Antibody Fv mutations against RQC P-site tRNA stabilizing factor

The target is RQC P-site tRNA stabilizing factor from Desulfurellales: MRLDQFLKETRIIKRRTLAKQMCDEGFVLINSKKAKASYEVKIGDIIDIYFKQKKIKYRIESIPQKGTRKNEASEYYTLLGEEYYE

The starting Fv, numbered sequentially per chain (H: heavy, L: light, target residues unprefixed), is: VH: QVQLVESGGGVVRPGRSLRLSCAASGFTSSKYSMNWVRQAPGKGLEWVAYISRRGKRKYYRDSVKGRFTISRDDSKNTLYLQMNSLRTEDTAVYYCARGLHSKRGGRTIDIGMDVWGLGTTVTVSS VL: DIVMTQSPLSLSVTPGEPASISCRSSQSLDFGDDSALLDWYLQKPGHSPQLLIYLASNRFSGVPDRFSGSGSGTEYTLKISRVEAEDVGVYYCMQSLMVPDTFGQGTKLEIK

Folding the sequences together gives this model.
């Protein structure tokens, strides 16, 4: 599954176009490296997402094969933590 | 009294440069993040740039990246916007705005813009 | 960019009557602990913007208590319980969760 689709399906980023934009602008890392929106995600991958004032770190636990239910979206990842820049 | 006063606006042709200044008074500028926000004639508000309290984090909207540089000189309580390669689309009133902050779990976060200047007008026309 | 959509874009209100302005975001603006990075601003005619509400529901100092904000996730509302002549202007919602910060289109409030 593409990184931008994973972010959308899990509702970490609600719109796929926004997820793609954030990847293209360098606000999303996979395993501490800038990742393209087209990156094929793997179980165990570490996602860092850079919001304006903090980054949030996730681990991929499973990969959805079809559209996720709204209440199940968080089952595909673990929130590892957050780090404020200031 | 807390105040922000912008200066340095003017009329210029496309491709030229301007430097905007924002003089802060009545507060210690190094304790606050700062923003530039612009408004084209008859249009809504558009965020332009941000600088963190320590000046180490700077963000820009995409249309000004590479052309505009936000900076601060806290010894002078002054914020700057260097605007290079100006385009007609940059025509606007430019406001500086102070970031309101809140402490949350031992961290300071920006939560809004509580003090705004009166604005300075930049007109870019051929 | 997070798209902020305001409704209505224009509002004409009889003095003393309530007003309600909605703001919808293309992304949840929640920032932990029941907080959301959403502001409301008023720009009165001929003036610079002023902060009304921060964190979706917190009234900024000096703002009259007839102004209230509510909402979470992707849906937010500014309410004015009784509109006064001094409330005329353009109201903007703004998110500061993701770069770039983005405003709604504005809602012009006028007195009938």
């Amino acid at each position: 599954m593409r990184l931008d689709q994973f972010l959308k399906e899990t509702r970490i980023i609600k719109r796929r176009t926004l997820a793609k934009q954030m990847c293209d602008e360098g606000f999303v890392l996979i395993n501490s490296k800038k990742a393209k929106a087209s990156y094929e995600v793997k179980i165990g991958d570490i996602i860092d997402i850079y919001f304006k004032q903090k980054k949030i770190k996730y681990r991929i636990e499973s990969i959805p094969q079809k559209g996720t239910r709204k209440n199940e979206a968080s089952e595909y990842y673990t929130l590892l933590g957050e780090e404020y820049y200031e | 009294q807390v105040q922000l006063v912008e200066s340095g606006g003017g009329v210029v042709r496309p491709g030229r440069s301007l430097r905007l200044s924002c003089a802060a008074s009545g507060f210690t500028s190094s304790k606050y993040s700062m923003n530039w926000v612009r408004q084209a004639p008859g249009k809504g508000l558009e965020w332009v740039a941000y600088i963190s309290r320590r000046g180490k984090r700077k963000y820009y909207r995409d249309s000004v990246k590479g052309r505009f540089t936000i900076s601060r000189d806290d010894s002078k309580n002054t914020l700057y916007l260097q605007m290079n390669s100006l385009r007609t689309e940059d025509t606007a009133v430019y406001y500086c705005a102070r970031g309101l902050h809140s402490k949350r779990g031992g961290r300071t976060i920006d939560i809004g813009m509580d003090v705004w200047g009166l604005g300075t007008t930049v007109t870019v026309s051929s | 960019d997070i798209v902020m959509t305001q409704s209505p874009l224009s509002l004409s209100v009889t003095p003393g009557e309530p007003a309600s302005i909605s703001c919808r975001s293309s992304q949840s603006l929640d920032f932990g602990d029941d907080s959301a990075l959403l502001d409301w601003y008023l720009q009165k005619p001929g003036h610079s913007p002023q902060l009304l509400i921060y964190l979706a529901s917190n009234r900024f100092s000096g703002v009259p208590d007839r102004f209230s904000g509510s909402g979470s996730g992707t849906e937010y509302t500014l309410k004015i319980s009784r509109v006064e002549a001094e409330d005329v202007g353009v109201y903007y919602c703004m998110q500061s969760l993701m770069v770039p910060d983005t405003f709604g289109q504005g809602t012009k409030l006028e007195i009938k």

All structures and outcomes here are computed predictions about the interface, not measurements.

1. What do H:Arg107Lys, L:Phe31Leu and L:Asp33Lys do, when the arginine rests on Tyr84, the phenylalanine lies against Lys54 and Tyr84, and the aspartate has no steady partner? The mutant is predicted to bind more tightly and becomes the current lead. H:Lys107 stays on Tyr84, L:Leu31 meets Phe51, and the backbones of L:Leu31 and L:Lys33 hydrogen-bond to Lys54 and Glu82, respectively. L:Asp34 gains bonds to Lys54 and Tyr84, though it nears the like-charged Glu82. CDR-L1 may sit better overall, but no single mutation can be credited.

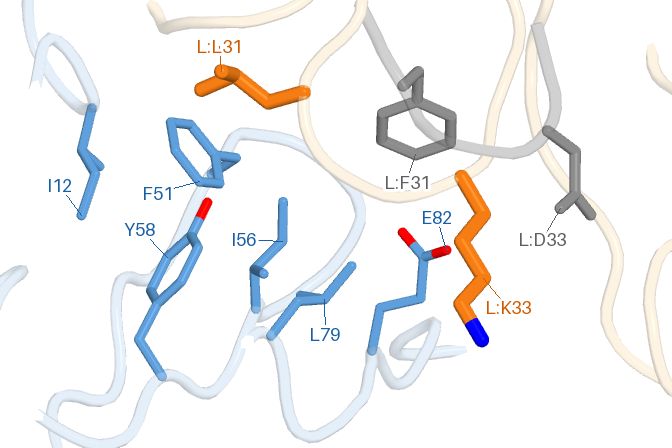
L:Phe31Leu and L:Asp33Lys near Phe51, Ile56 and Glu82, with old side chains gray (overlaid on the new pose), new ones orange and target residues blue. In every panel, a dashed line is a polar contact in that particular model; a bond that most other predictions lack is treated as absent in the text.

2. How does H:Arg104Tyr fare, at a CDR-H3 position with no lasting target contact? The modelled interface deteriorates sharply. The tyrosine only grazes Tyr84, while contacts elsewhere with Phe51, Lys52 and Gln53 disappear. A rigid ring here may unsettle the wider fit.

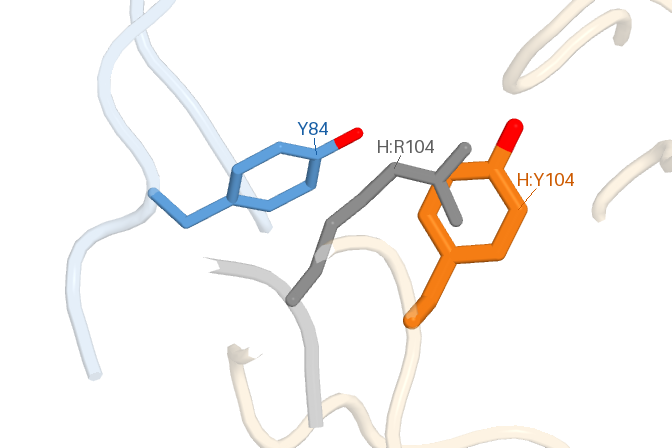
H:Arg104Tyr beside Tyr84.

3. What follows from H:Tyr59Arg and L:Leu31Ile, where the tyrosine touches Lys52 and bonds to its backbone, and the leucine contacts Phe51 and Lys54? The predicted effect is strongly negative, and the antibody cannot be placed reliably. Arginine may repel Lys52, or branched isoleucine may fit poorly.

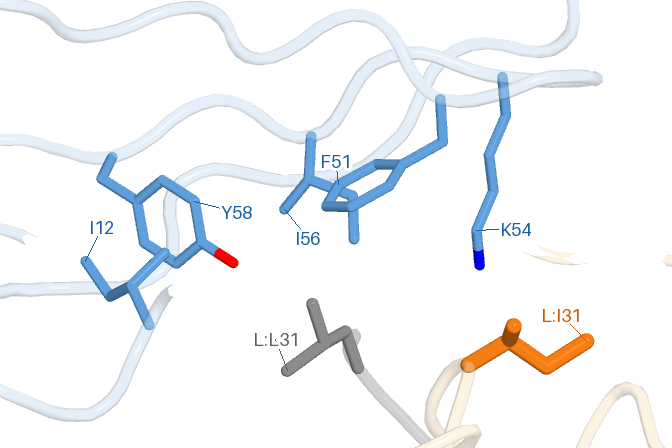
L:Leu31Ile among Ile12, Phe51, Lys54, Ile56 and Tyr58.

4. Does H:Gly105Arg matter, given that this CDR-H3 glycine has no steady partner? Predicted binding is essentially unchanged, so the current lead stays. The arginine merely brushes Glu82 and Tyr84, apparently too lightly to help.

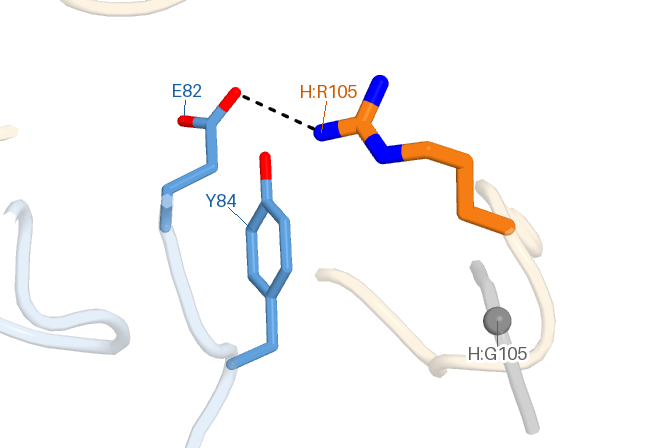
H:Gly105Arg near Glu82 and Tyr84.

5. What about H:Asn35Asp, H:Arg53Asn and H:Arg57Asn, when the asparagine grazes Lys52, both arginines form salt bridges with Glu86, and H:Arg57 also contacts Lys52 and Tyr85? This mutant is predicted to bind more weakly. None of the replacements holds a steady contact. Removing positive charge beside the target's acidic end is the likely cost.

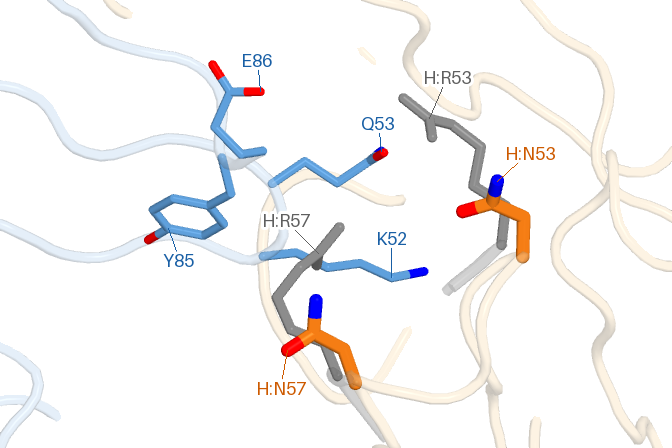
H:Arg57Asn and H:Arg53Asn with Lys52, Tyr85 and Glu86.

6. What happens with H:Tyr50Leu, H:Arg53Leu and H:Tyr59Trp in CDR-H2, where both tyrosines flank Lys52 and the arginine pairs with Glu86? The combination is computed to be highly unfavorable, and no dependable binding arrangement emerges. Reshaping the surroundings of Lys52 while removing hydroxyls and a charge may be responsible.

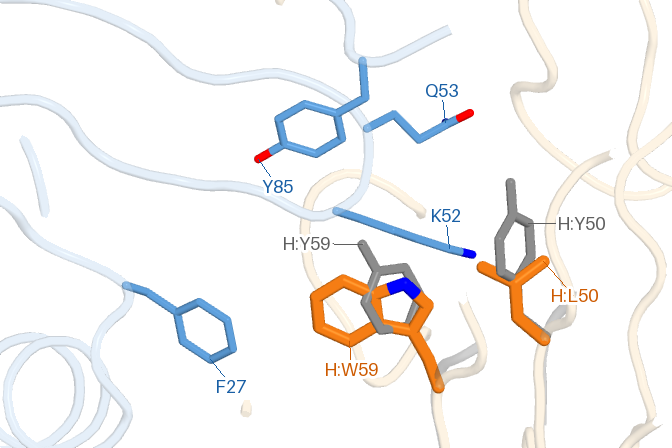
H:Tyr59Trp and H:Tyr50Leu overlaid on the earlier pose, near Lys52, Gln53 and Tyr85.

7. How do L:Gly32Val and L:Asp101Trp fare, when the glycine skims Ile56, Leu79 and Glu82 and the aspartate forms a salt bridge with Lys52? Much weaker binding is predicted, with the antibody's placement uncertain. Tryptophan cannot balance the lysine's charge, and valine may crowd CDR-L1; either could matter.

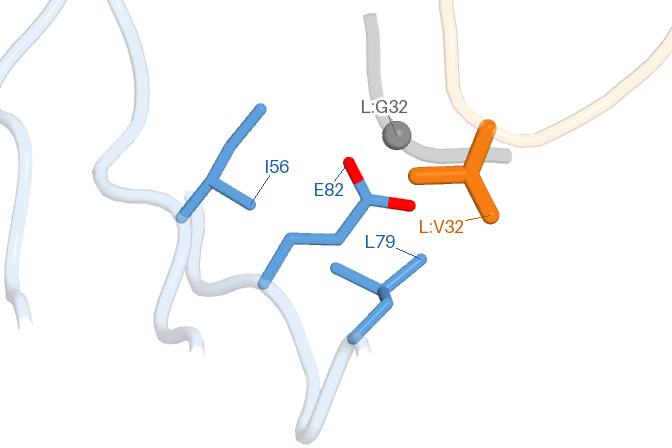
L:Gly32Val overlaid on the earlier pose, near Ile56, Leu79 and Glu82.

8. What if the two tyrosines flanking Lys52 undergo H:Tyr50Phe and H:Tyr59Ser? The modelled interface deteriorates. Phenylalanine still lies against Lys52, but serine hardly reaches it and lacks the bond to its backbone. That suggests H:Tyr59 is the greater loss, although neither mutation is tested alone.

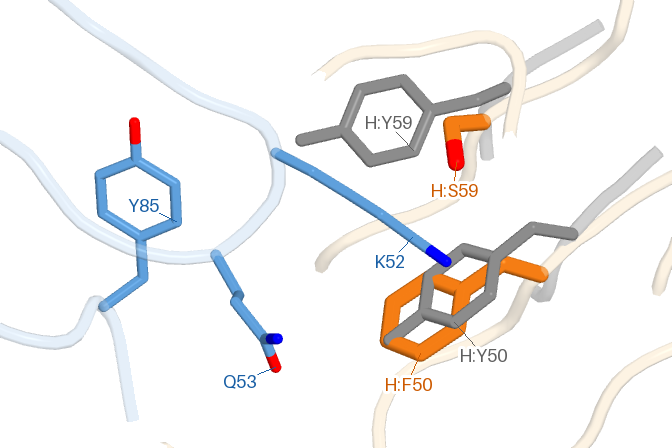
H:Tyr50Phe and H:Tyr59Ser with Lys52, Gln53 and Tyr85.

9. What comes of H:Ser52Val, H:Tyr59Thr and L:Leu97Gly, where the serine bonds to Glu86, the tyrosine holds Lys52, and the leucine covers Phe51 and pairs backbones with Lys52? The predicted effect is strongly negative. Glycine keeps the backbone bond but loses Phe51, valine scarcely meets Glu86, and threonine has no steady partner. New framework contacts with Gln21 and Glu25 apparently cannot compensate.

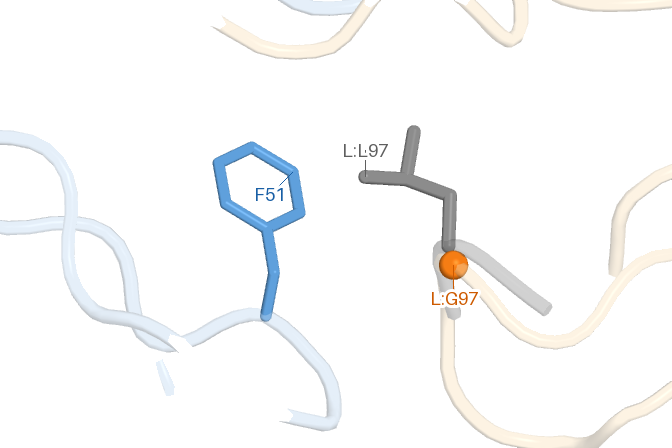
L:Leu97Gly beside Phe51.

10. What does L:Leu37Glu do at a CDR-L1 position without a steady target contact? The modelled interface improves, making this mutant the current lead. Glutamate hydrogen-bonds to Gln53 and forms a salt bridge with Lys54, while L:Asp34 trades its own bridge for contacts with Glu82. An acid probably suits these polar neighbors better than leucine can.

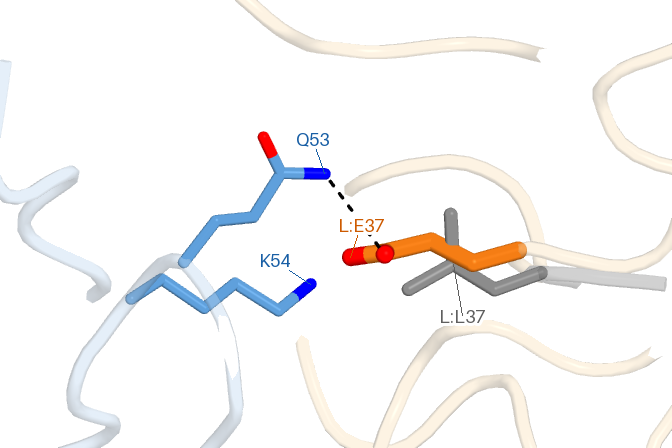
L:Leu37Glu with Gln53 and Lys54.

11. How about H:Ile109Phe, L:Glu37His and L:Met98Val, when the isoleucine touches Tyr84, the glutamate holds Gln53 and Lys54, and the methionine spans Leu18, Met22 and Phe51? The mutant is predicted to bind more weakly. Phenylalanine keeps Tyr84, but histidine meets Lys54 without a salt bridge, and the shorter valine misses Leu18. Either loss could contribute.

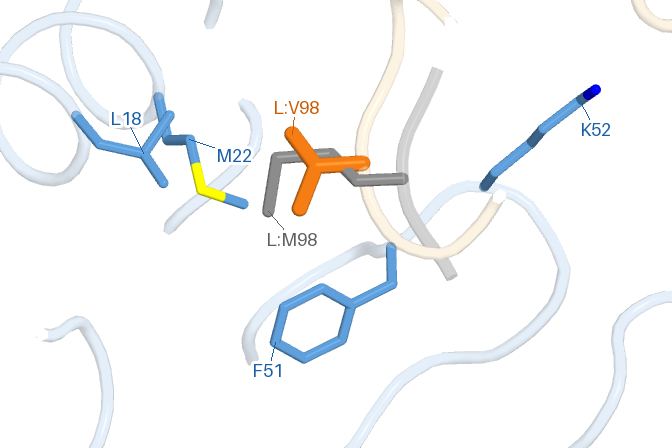
L:Met98Val among Leu18, Met22, Phe51 and Lys52.

12. What results from pairing H:Arg104Lys with H:Gly105Arg, where neither old residue steadily contacts the target? The pair is computed to be favorable and joins the current lead. H:Lys104 settles against Tyr84, and H:Arg105 hydrogen-bonds to the Glu82 backbone. Since H:Gly105Arg alone is neutral, the lysine may help directly or by letting the arginine reach its partner.

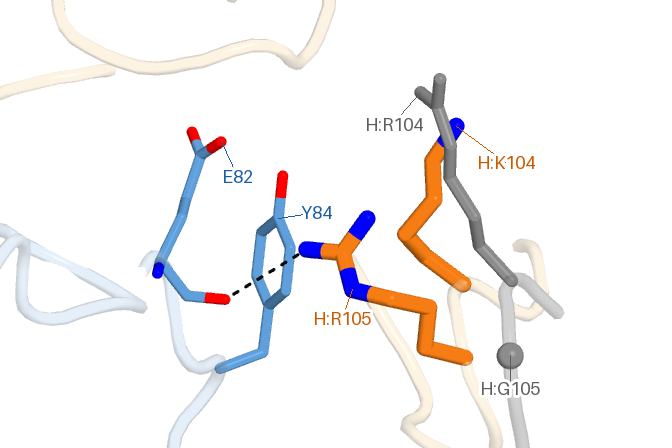
H:Gly105Arg and H:Arg104Lys near Glu82 and Tyr84.

13. What do H:Arg105Gly, H:Asp110His and L:Ser96Tyr change, when the arginine bonds to Glu82, the aspartate's backbone bonds to Gln53, and the serine grazes Lys52? The modelled interface deteriorates greatly. Both bonds vanish, the new rings make only glancing contacts, and H:Lys104 and H:Lys107 no longer rest on Tyr84. The mutations may together displace CDR-H3.

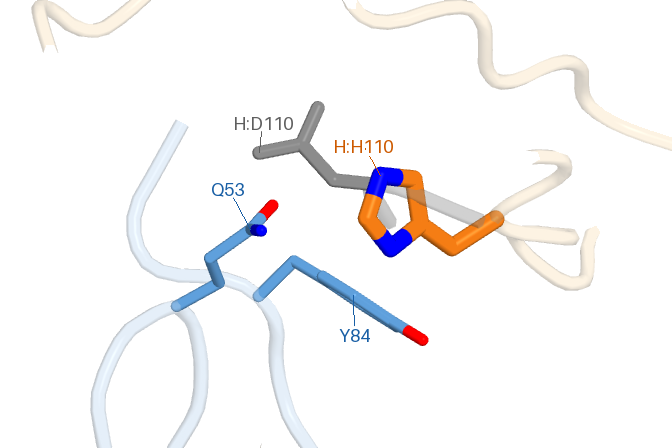
H:Asp110His near Gln53 and Tyr84, with the old binder overlaid on the new pose.

14. What is the effect of H:Lys107Arg and L:Glu37Leu, where the lysine contacts Tyr84 and Glu86 and the glutamate engages Gln53 and Lys54? The mutant is predicted to bind far more weakly. Arginine retains only Tyr84, leucine just brushes Gln53, and H:Lys104 and H:Arg105 lose their contacts. Mutant 10 suggests that the missing acid explains part of this.

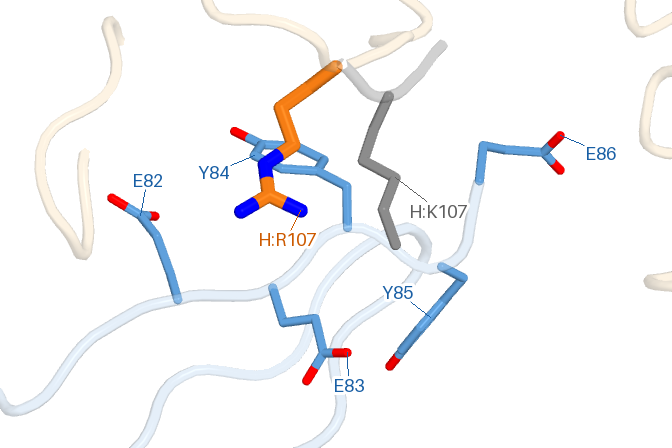
H:Lys107Arg beside the stretch from Glu82 to Glu86.

15. How does L:Leu97Pro fare, given that this CDR-L3 leucine covers Phe51 and pairs backbones with Lys52? It is computed to be very unfavorable. The backbone bond survives, but the Phe51 contact goes, as with glycine in mutant 9. The leucine side chain therefore seems important, though proline may also distort the loop.

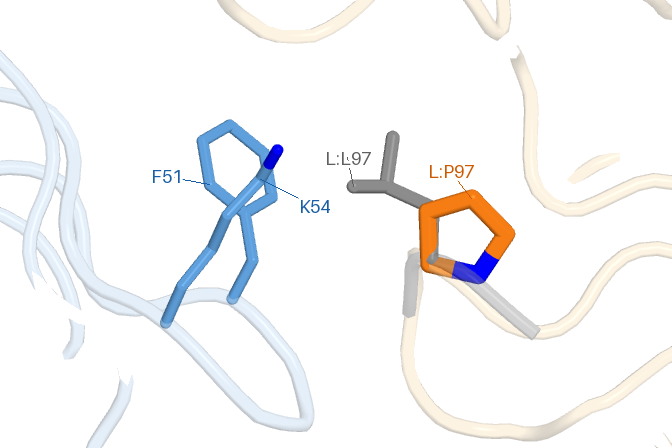
L:Leu97Pro with Phe51 and Lys54.

16. What happens with L:Asp34Ser, L:Ser96Arg and L:Leu97Glu, when the aspartate contacts Glu82 and Tyr84, the serine skims Lys52, and the leucine meets Phe51 and Lys52? The predicted effect is strongly negative, leaving no trustworthy model of the complex. An acid beside Phe51 and a positive charge near Lys52 are plausible causes.

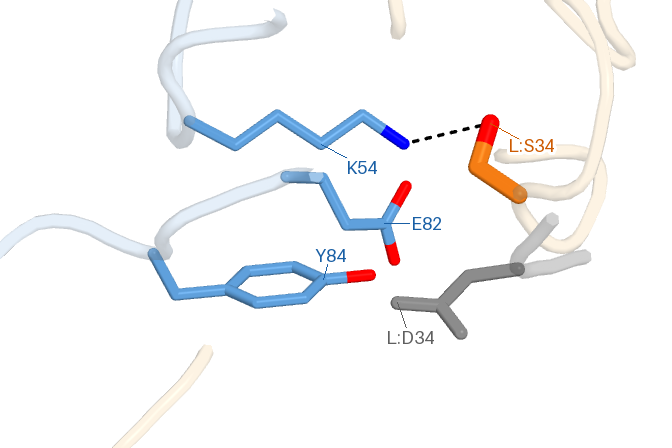
L:Asp34Ser with Lys54, Glu82 and Tyr84.

The best design is mutant 12, which is predicted to bind far more tightly than the start and has a confidently modelled interface. It carries H:Arg104Lys, H:Gly105Arg, H:Arg107Lys, L:Phe31Leu, L:Asp33Lys and L:Leu37Glu: VH: QVQLVESGGGVVRPGRSLRLSCAASGFTSSKYSMNWVRQAPGKGLEWVAYISRRGKRKYYRDSVKGRFTISRDDSKNTLYLQMNSLRTEDTAVYYCARGLHSKKRGKTIDIGMDVWGLGTTVTVSS VL: DIVMTQSPLSLSVTPGEPASISCRSSQSLDLGKDSAELDWYLQKPGHSPQLLIYLASNRFSGVPDRFSGSGSGTEYTLKISRVEAEDVGVYYCMQSLMVPDTFGQGTKLEIK

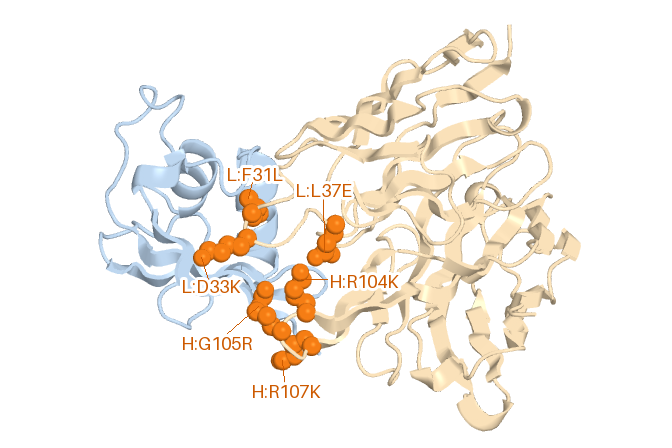
The final complex, with the target pale blue, the binder pale orange and side chains that differ from the start as orange spheres.

The predictions favor a binder that grips the target from Phe51 to Lys54. Lys52 is enclosed by the rings of H:Tyr50 and H:Tyr59, together with L:Val99 and the acidic L:Asp101. Phe51 suits the hydrophobic L:Leu31, L:Leu97 and L:Met98, while Gln53 and Lys54 favor the acid of L:Glu37. The stretch from Glu82 to Glu86 favors long, positive side chains, supplied by H:Arg57, H:Lys104, H:Arg105 and H:Lys107, which act largely through packing and bonds to the target's backbone.

The predictions most clearly disfavor tyrosine at H:104 and proline at L:97. Combined mutants also argue against replacing H:Tyr59, stripping the CDR-H2 arginines, removing the acids facing Lys52 and Lys54, or adding bulk at L:96.